# A nanobody against holo-ACP synthase

The starting design is a nanobody (VHH) set against a largely helical face of holo-ACP synthase from Faecalibaculum rodentium. Every structure and outcome here is a prediction, with no measured affinity behind it.

Target sequence: MIEGTGCDLVRISRIDRYLDQLETRILSQADRRLAAGFSRKRRLEFAAGRFALKESLVKAFHGTRTAGSFLIETGESGQPVVVGERLRISCSVSHDGEYAMAWVVVES

Starting nanobody: QVQLVESGGGLVQAGGSLRLSCAVSGRISSDYIVGWFRQAPGKEREFVAGIDLGDDTTYVADSAKGRFTISRDNAKNSVYLQMDSLKPEDTALYYCAAVNLFDLLRSDDPNDFDYWGQGTQVTVSS

Computed backbone of the complex, before any changes:
């Protein structure tokens, strides 16, 4: 049974000034280490994607959870994985240079 | 809510210095960025500098780098803009502003801060 869905769209240029702060507040420790090896362009895309994903999760849980309560890691294929949740969470992130988008489905 | 009161503006000759102060009161948290904007007559308001209240990370616009320094006094809940090597082009009304970082990132406008002061005039003569 689908318990909720969410999506969010983030303009990547918007986060440029605040990239370091966003990374600190949004990324897991492991993802911060991963992103440290990226070019700035890829760091922006990665952080924007994670921000969009956390916003999508808040929507999918109907505002009953905060963005900080979700832990997102990077899977072996480079995909985002929401960890530590009882419900089944499927998600995807995409970007095209100007925007990052995330989509989430939460199932019981 | 949050109130912001600027002071320290005035008239100064080119090459001189001024220090602007922003007294911050009300419900403000470590998730806020406090910054300075300026607006000259007939121009759009522009970001000058900002400081993250959570970790004191600073942001300075390219037009102000090397000349302006932003800082804060935790005990006085005040944010300062030290302006050195002032130029006539720096003449503007300077505003203190505050925003919750996530509100800013959700906005279509990266300069859409939640709270604004009344502004303090800086005039640089040559």
């Amino acid at each position: 049974m689908i318990e909720g869905t969410g999506c969010d769209l983030v303009r990547i240029s918007r986060i440029d000034r605040y990239l370091d702060q966003l990374e600190t507040r949004i990324l897991s420790q492991a993802d911060r280490r991963l992103a440290a090896g990226f070019s700035r362009k890829r760091r922006l895309e990665f952080a924007a994607g994670r921000f969009a994903l956390k916003e999508s999760l808040v929507k999918a849980f109907h505002g009953t959870r905060t963005a900080g309560s979700f832990l997102i890691e990077t899977g072996e294929s480079g995909q985002p994985v929401v960890v530590g949740e009882r419900l089944r969470i499927s998600c995807s992130v995409s970007h095209d240079g100007e925007y990052a988008m995330a989509w989430v489905v939460v199932e019981s | 809510q949050v109130q912001l009161v600027e002071s320290g503006g005035g008239l100064v000759q080119a090459g001189g210095s001024l220090r602007l102060s922003c007294a911050v009161s009300g419900r403000i948290s470590s998730d806020y960025i406090v910054g300075w904007f300026r607006q000259a007559p007939g121009k759009e308001r522009e970001f000058v500098a900002g400081i993250d209240l959570g970790d004191d990370t600073t942001y300075v616009a390219d037009s102000a780098k090397g000349r302006f320094t932003i800082s804060r006094d935790n005990a006085k809940n005040s944010v300062y803009l030290q302006m050195d090597s002032l130029k006539p082009e720096d003449t503007a009304l300077y505003y203190c502003a505050a925003v919750n970082l996530f509100d800013l990132l959700r906005s279509d406008d990266p300069n859409d801060f939640d709270y604004w002061g009344q502004g303090t005039q800086v005039t640089v003569s040559s």

Residues are numbered sequentially along each chain, not by an antibody scheme. The binder's CDR3 lays Leu101, Phe102, Leu104 and Leu105 over a patch that includes target Ile15, Tyr18, Leu22, Ile26 and Phe51. CDR2 gathers around target Gln21, and the binder's Asp31 and Asp52 form salt bridges with target Arg25.

## CDR3 and neighboring CDR2

What does P110E do in CDR3?

The design ranks better and becomes the working design. The binder's Pro110 only grazes target Arg17, whereas Glu110 forms a salt bridge with it. An acidic side chain plausibly suits this arginine-rich edge of the site.

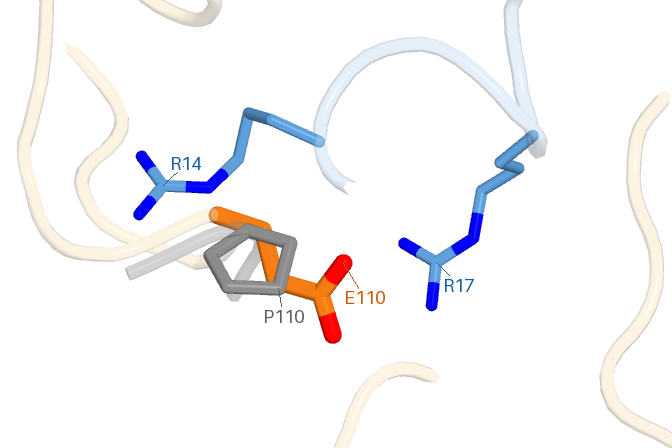
P110E near target Arg14 and Arg17, with the old side chain in gray, the new one in orange and target residues in blue. The close-ups each come from a single predicted structure, whose polar contacts are dashed; only those that persist from model to model count as bonds in the text.

What happens with D52V/S107K, one mutation in CDR2 and one in CDR3?

Predicted affinity increases greatly, and both are carried forward. Binder Val52 still rests on target Gln21 but gives up the aspartate's hydrogen bond to it and the salt bridge to target Arg25. Binder Lys107 keeps the serine's backbone hydrogen bond to target Arg14. Nearby, the binder's Leu105, Arg106 and Glu110 gain packing on target Tyr18, Phe51 and Arg17, respectively. CDR3 may be seated more snugly, though this design cannot divide the credit.

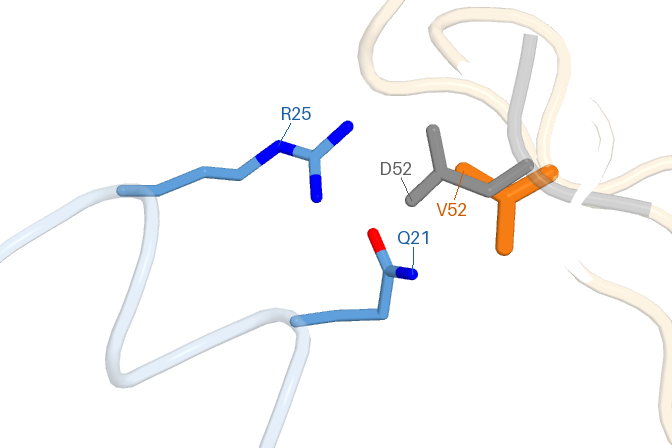
D52V with target Gln21 and Arg25.

How does F102W/D109E fare in CDR3?

It ranks far worse. Binder Phe102 lies against target Leu22, Arg25, Ile26 and Phe51, while tryptophan loses Leu22 and reaches Ala67 instead. Binder position 109 hardly meets target Arg14 with either acid. A poor fit for the larger ring is the likelier cause, but the mutations are not tested separately.

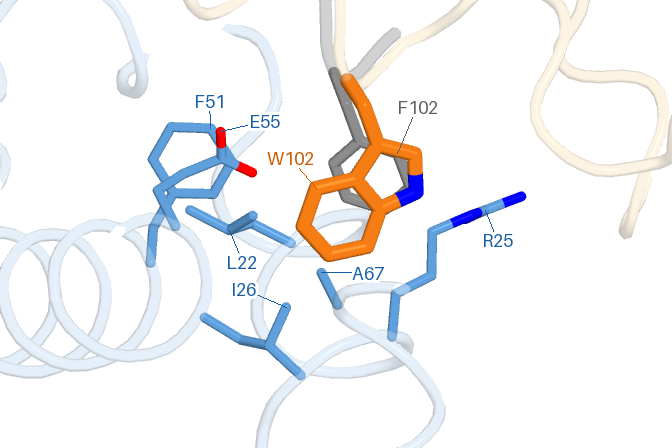
F102W among target Leu22, Arg25, Ile26, Phe51, Glu55 and Ala67.

And L101Y, next door in the same loop?

Predicted affinity decreases sharply. The binder's leucine packs against target Tyr18, Gln21 and Arg25. Tyrosine adds a hydrogen bond to Gln21 but loses Tyr18, and binder Phe102 comes away from target Leu22. The new polar contact apparently cannot repay the lost hydrophobic fit.

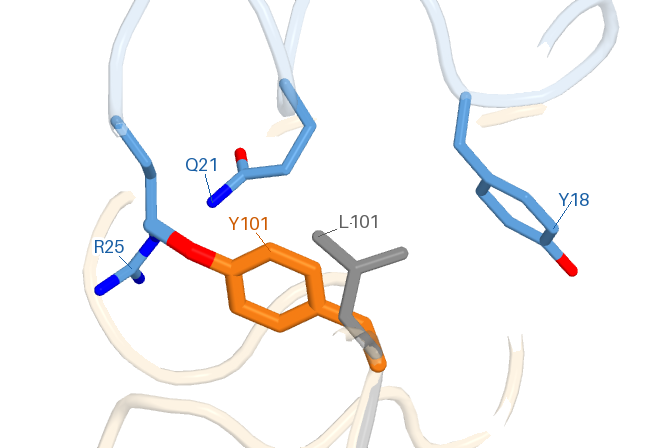
L101Y with target Tyr18, Gln21 and Arg25.

## Around target Gln21 and beyond

What comes of V52F/R106K, spanning CDR2 and CDR3?

The ranking is about the same, so the working design stays. Binder Phe52 extends from target Gln21 to Arg25, while binder Leu101 loses its packing on both. Binder Lys106 keeps the arginine's salt bridge to target Asp8, drops the one to Glu55 and hydrogen-bonds to the backbone of target Leu9. The mutations could each be neutral or could offset one another.

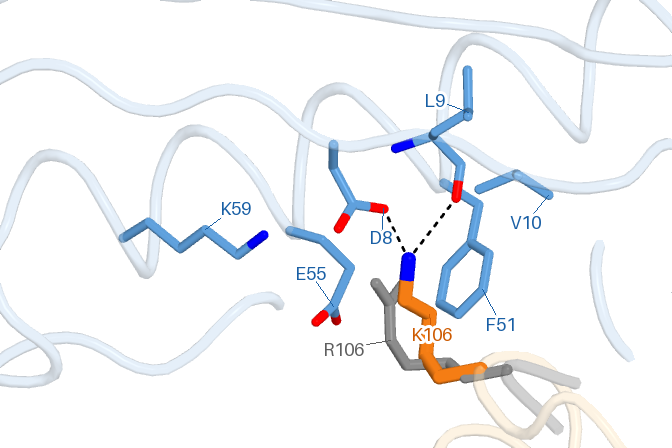
R106K among target Asp8, Leu9, Val10, Phe51, Glu55 and Lys59.

How does the smaller side chain of L101V do?

This design ranks worse. The pose shifts, with binder Val101 lying on target Leu22 and Arg25 and no longer on Tyr18 or Gln21. Binder Ile33 also leaves target Tyr18. Both replacements at position 101 lose that ring, which suggests that leucine has the length and shape to reach it.

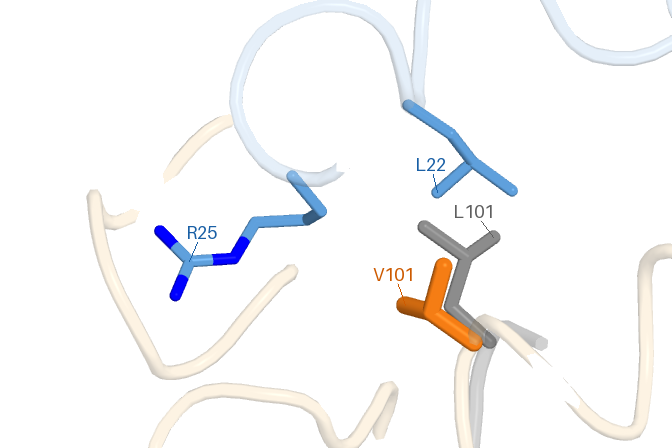
L101V with target Leu22 and Arg25, the old binder laid onto the new pose.

What does V52I change in CDR2?

Predicted affinity is essentially unchanged, and valine is kept. Binder Ile52 touches target Tyr18 as well as Gln21, but binder Leu101 loses its packing on target Gln21 and Arg25. The extra carbon seems to redistribute contact without improving it.

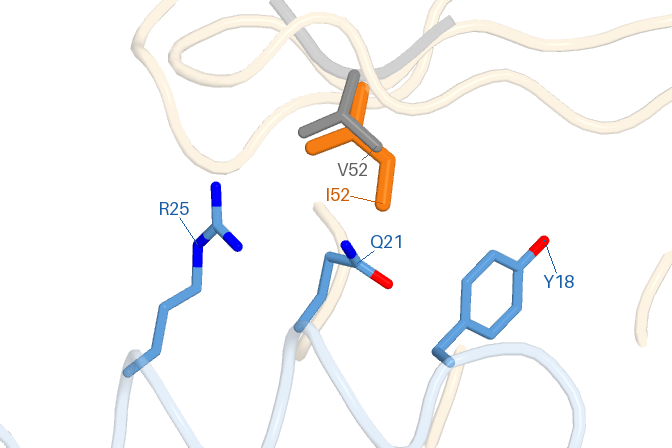
V52I with target Tyr18, Gln21 and Arg25.

What about V52D/V99I, which restores the CDR2 aspartate alongside a CDR3 mutation?

The pair ranks worse. Binder Asp52 recovers its salt bridge to target Arg25, and binder position 99 has no lasting target contact with either residue. The cost of stripping water from a charged group at 52 may outweigh the bridge, although an indirect effect of Ile99 cannot be excluded.

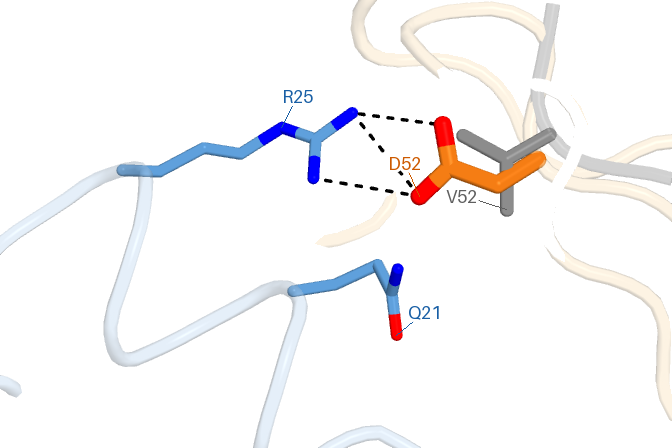
V52D with target Gln21 and Arg25.

How does Y59R fare at the end of CDR2?

Predicted affinity decreases steeply. The binder's tyrosine lies against target Arg17 and Tyr18. Arginine loses Tyr18 and brings its positive charge close to Arg17, so repulsion and lost aromatic packing probably both contribute.

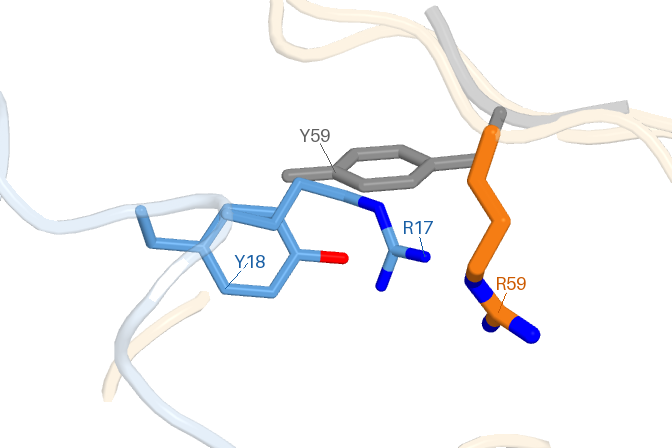
Y59R with target Arg17 and Tyr18, the old binder laid onto the new pose.

## CDR3 positions 105 to 107

What follows from K107S, a return to the starting residue?

It ranks worse, showing that the binder's lysine contributes in its own right. Either residue hydrogen-bonds to target Arg14 through its backbone. With serine, however, binder Arg106 loses its packing on target Phe51, and binder Glu110 its packing on target Arg17. Lysine may act indirectly, through the shape of the loop.

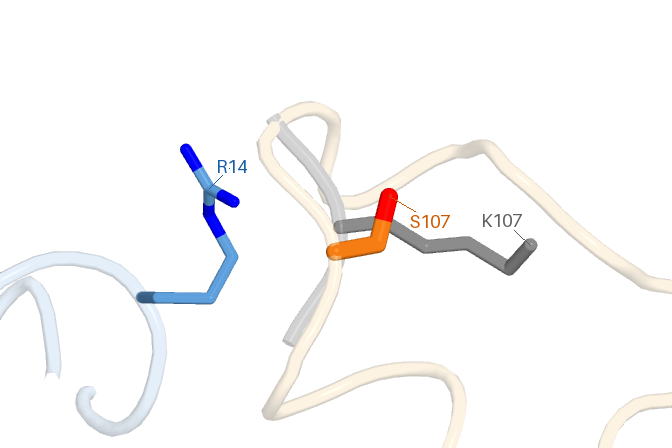
K107S beside target Arg14.

What is the effect of L105R?

The design ranks far worse. Binder Leu105 nestles among target Ile15, Tyr18, Leu22 and Phe51. Arginine keeps only Phe51 of these, reaching toward target Val10 and forming salt bridges with target Asp8 and Glu55. Binder Phe102 also loses target Leu22. The new charge pairs seem a poor exchange for a filled hydrophobic patch.

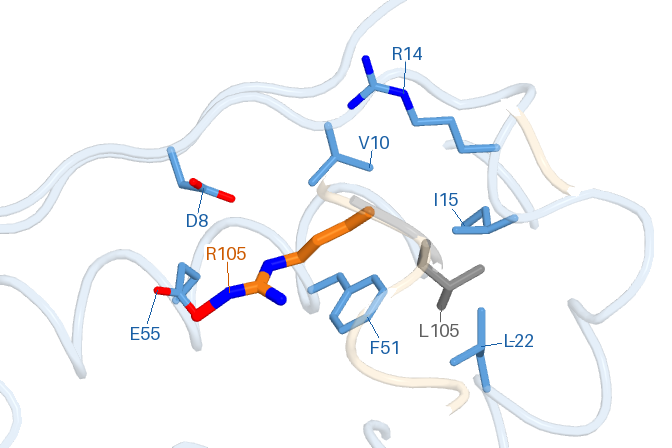
L105R among target Asp8, Val10, Arg14, Ile15, Leu22, Phe51 and Glu55.

How does R106K do on its own?

Predicted affinity increases, and this becomes the working design. Binder Arg106 pairs with target Asp8 and Glu55 but sits near the like charge of target Lys59. Lysine keeps the Asp8 bridge and the packing on target Phe51, and adds a hydrogen bond to the backbone of target Leu9. That bond and relief from repulsion may outweigh the loss of Glu55. In hindsight, V52F probably cancelled this gain in the earlier pair.

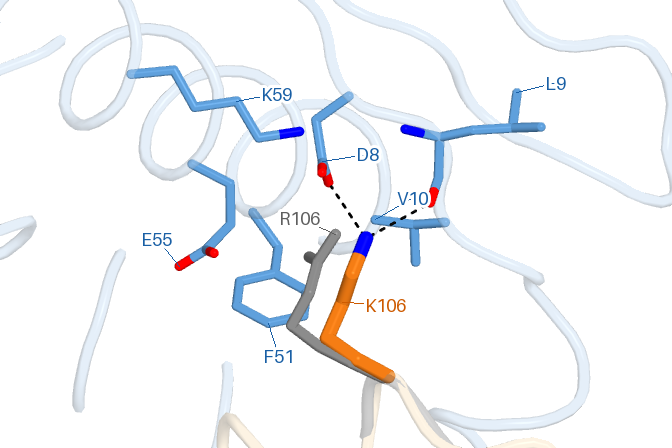
R106K with target Asp8, Leu9, Val10, Phe51, Glu55 and Lys59.

What happens when T57G/L105K alters CDR2 and CDR3 together?

It ranks far worse. Binder Gly57 lacks the threonine's hydrogen bond to target Gln21, and binder Asp55 loses its own bond to that residue. Binder Lys105 leaves target Ile15, Tyr18 and Leu22 for salt bridges with Asp8 and Glu55, while binder Lys106 loses its bridge to Asp8. The resemblance to L105R points to position 105, but the glycine may share the blame.

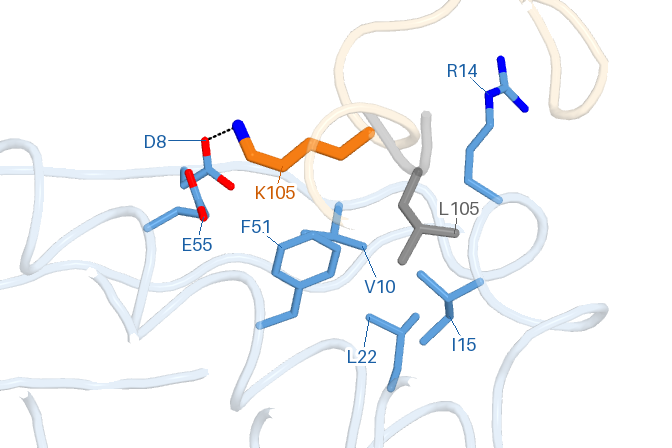
L105K among target Asp8, Val10, Arg14, Ile15, Leu22, Phe51 and Glu55.

And L105I, which swaps leucine for its isomer?

Predicted affinity decreases. Binder Ile105 holds on to target Ile15, Leu22 and Phe51 but misses Tyr18. The backbone hydrogen bond from binder Leu104 to target Arg14 also disappears, as one from binder Asp108 forms. Branching seems to matter here as well as hydrophobicity.

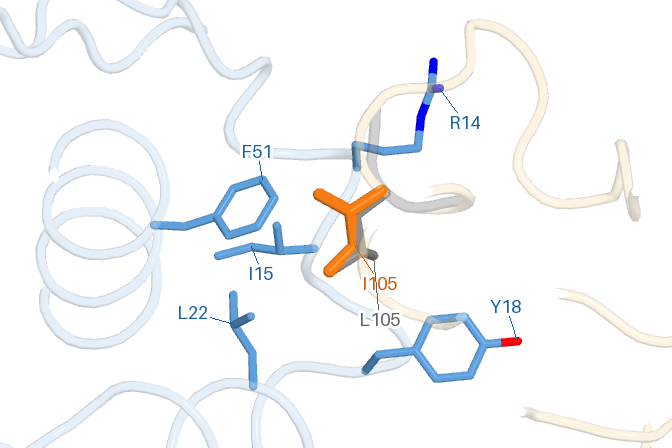
L105I among target Arg14, Ile15, Tyr18, Leu22 and Phe51.

## The CDR2 turn and CDR3 position 107

What does G54R do in the CDR2 turn?

It ranks worse. The binder's glycine scarcely touches target Arg25, whereas arginine presses against it, placing like charges together. Binder Ser30 also loses its backbone hydrogen bond to Arg25. Repulsion is a reasonable explanation.

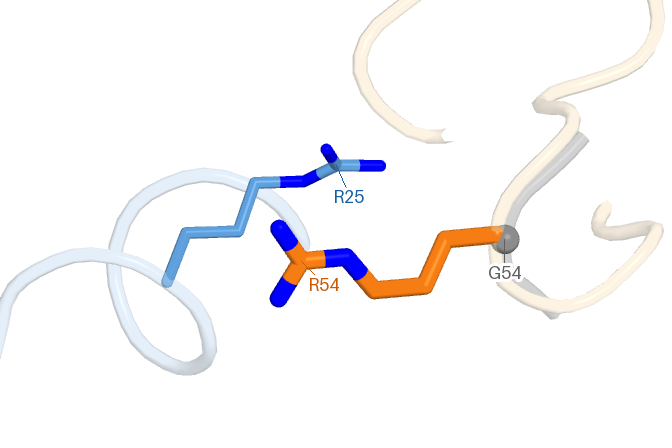
G54R beside target Arg25.

How does G54P compare at the same position?

The ranking hardly moves, and glycine stays. Binder Pro54 also just brushes target Arg25, and a new backbone hydrogen bond from binder Leu53 to that arginine brings no clear benefit. Since rigid proline is tolerated, the trouble with arginine is more likely charge or bulk than lost flexibility.

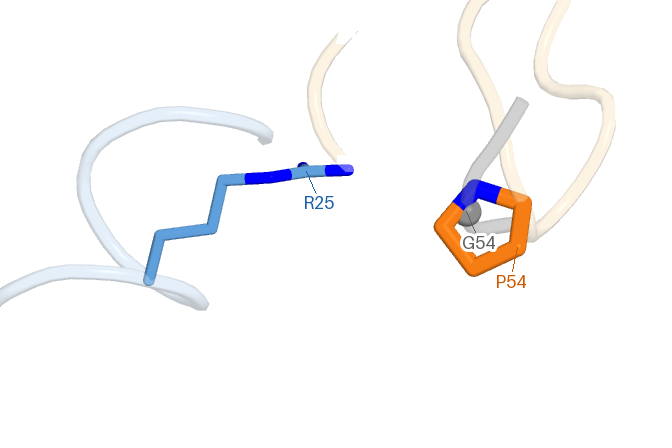
G54P beside target Arg25.

What comes of D55H, one residue along?

The design ranks far worse. Binder Asp55 hydrogen-bonds to target Gln21, while histidine instead bonds to and packs against target Thr24. Losing the Gln21 bond, along with a negative charge near target Arg25, may account for the drop.

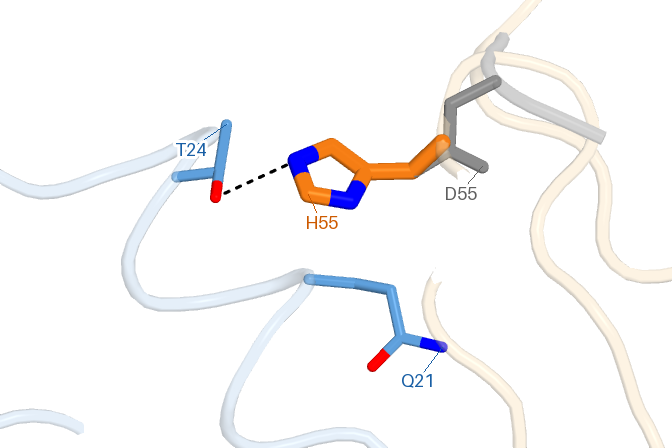
D55H with target Gln21 and Thr24.

What does reversing the charge with K107D do in CDR3?

Predicted affinity decreases, so lysine stays. Binder Asp107 makes the same backbone hydrogen bond to target Arg14, and the contacts do not explain the result. Lysine outranks both serine and aspartate here without any evident side-chain partner on the target.

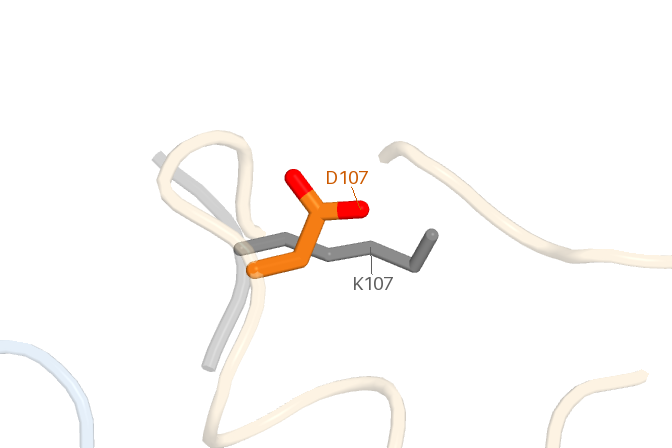
K107D, with no target residue close enough to be drawn.

## What this target wants from a binder

The best design carries D52V/R106K/S107K/P110E. It ranks far better than the start, and its interface is predicted with confidence.

Final nanobody: QVQLVESGGGLVQAGGSLRLSCAVSGRISSDYIVGWFRQAPGKEREFVAGIVLGDDTTYVADSAKGRFTISRDNAKNSVYLQMDSLKPEDTALYYCAAVNLFDLLKKDDENDFDYWGQGTQVTVSS

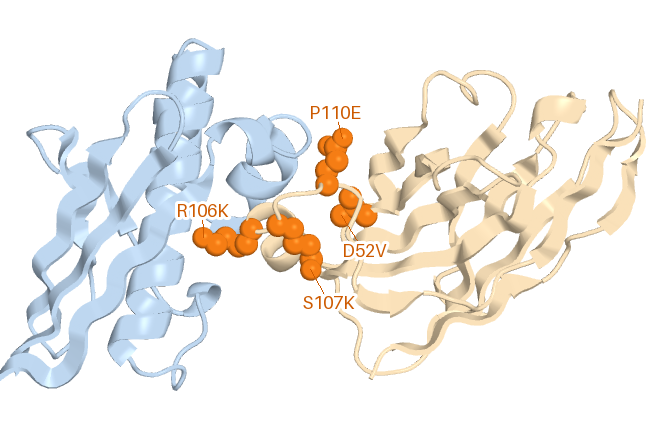
The whole final complex, with the target in pale blue, the binder in pale orange and side chains that differ from the start as orange spheres.

The predictions favor a closely fitted hydrophobic center in CDR3. That means leucine at binder positions 101 and 105, both reaching target Tyr18, and probably phenylalanine at 102, against target Leu22, Ile26 and Phe51. Binder Tyr59 adds aromatic packing on target Arg17 and Tyr18, and position 52 appears to suit a modest nonpolar residue such as valine or isoleucine.

Around this center, the predictions favor well-placed polar groups: binder Asp55, and perhaps Thr57, bonding to target Gln21, binder Glu110 paired with target Arg17, and binder Lys106 meeting target Asp8 and the Leu9 backbone. Lysine is also preferred at binder position 107, for reasons that remain unclear.

They disfavor arginine at binder positions 54 and 59, where it faces the target's own arginines, and any of the tested changes in size or branching at the central leucines. They also weigh against a charged side chain at 105, even when it gains salt bridges in exchange for its hydrophobic packing.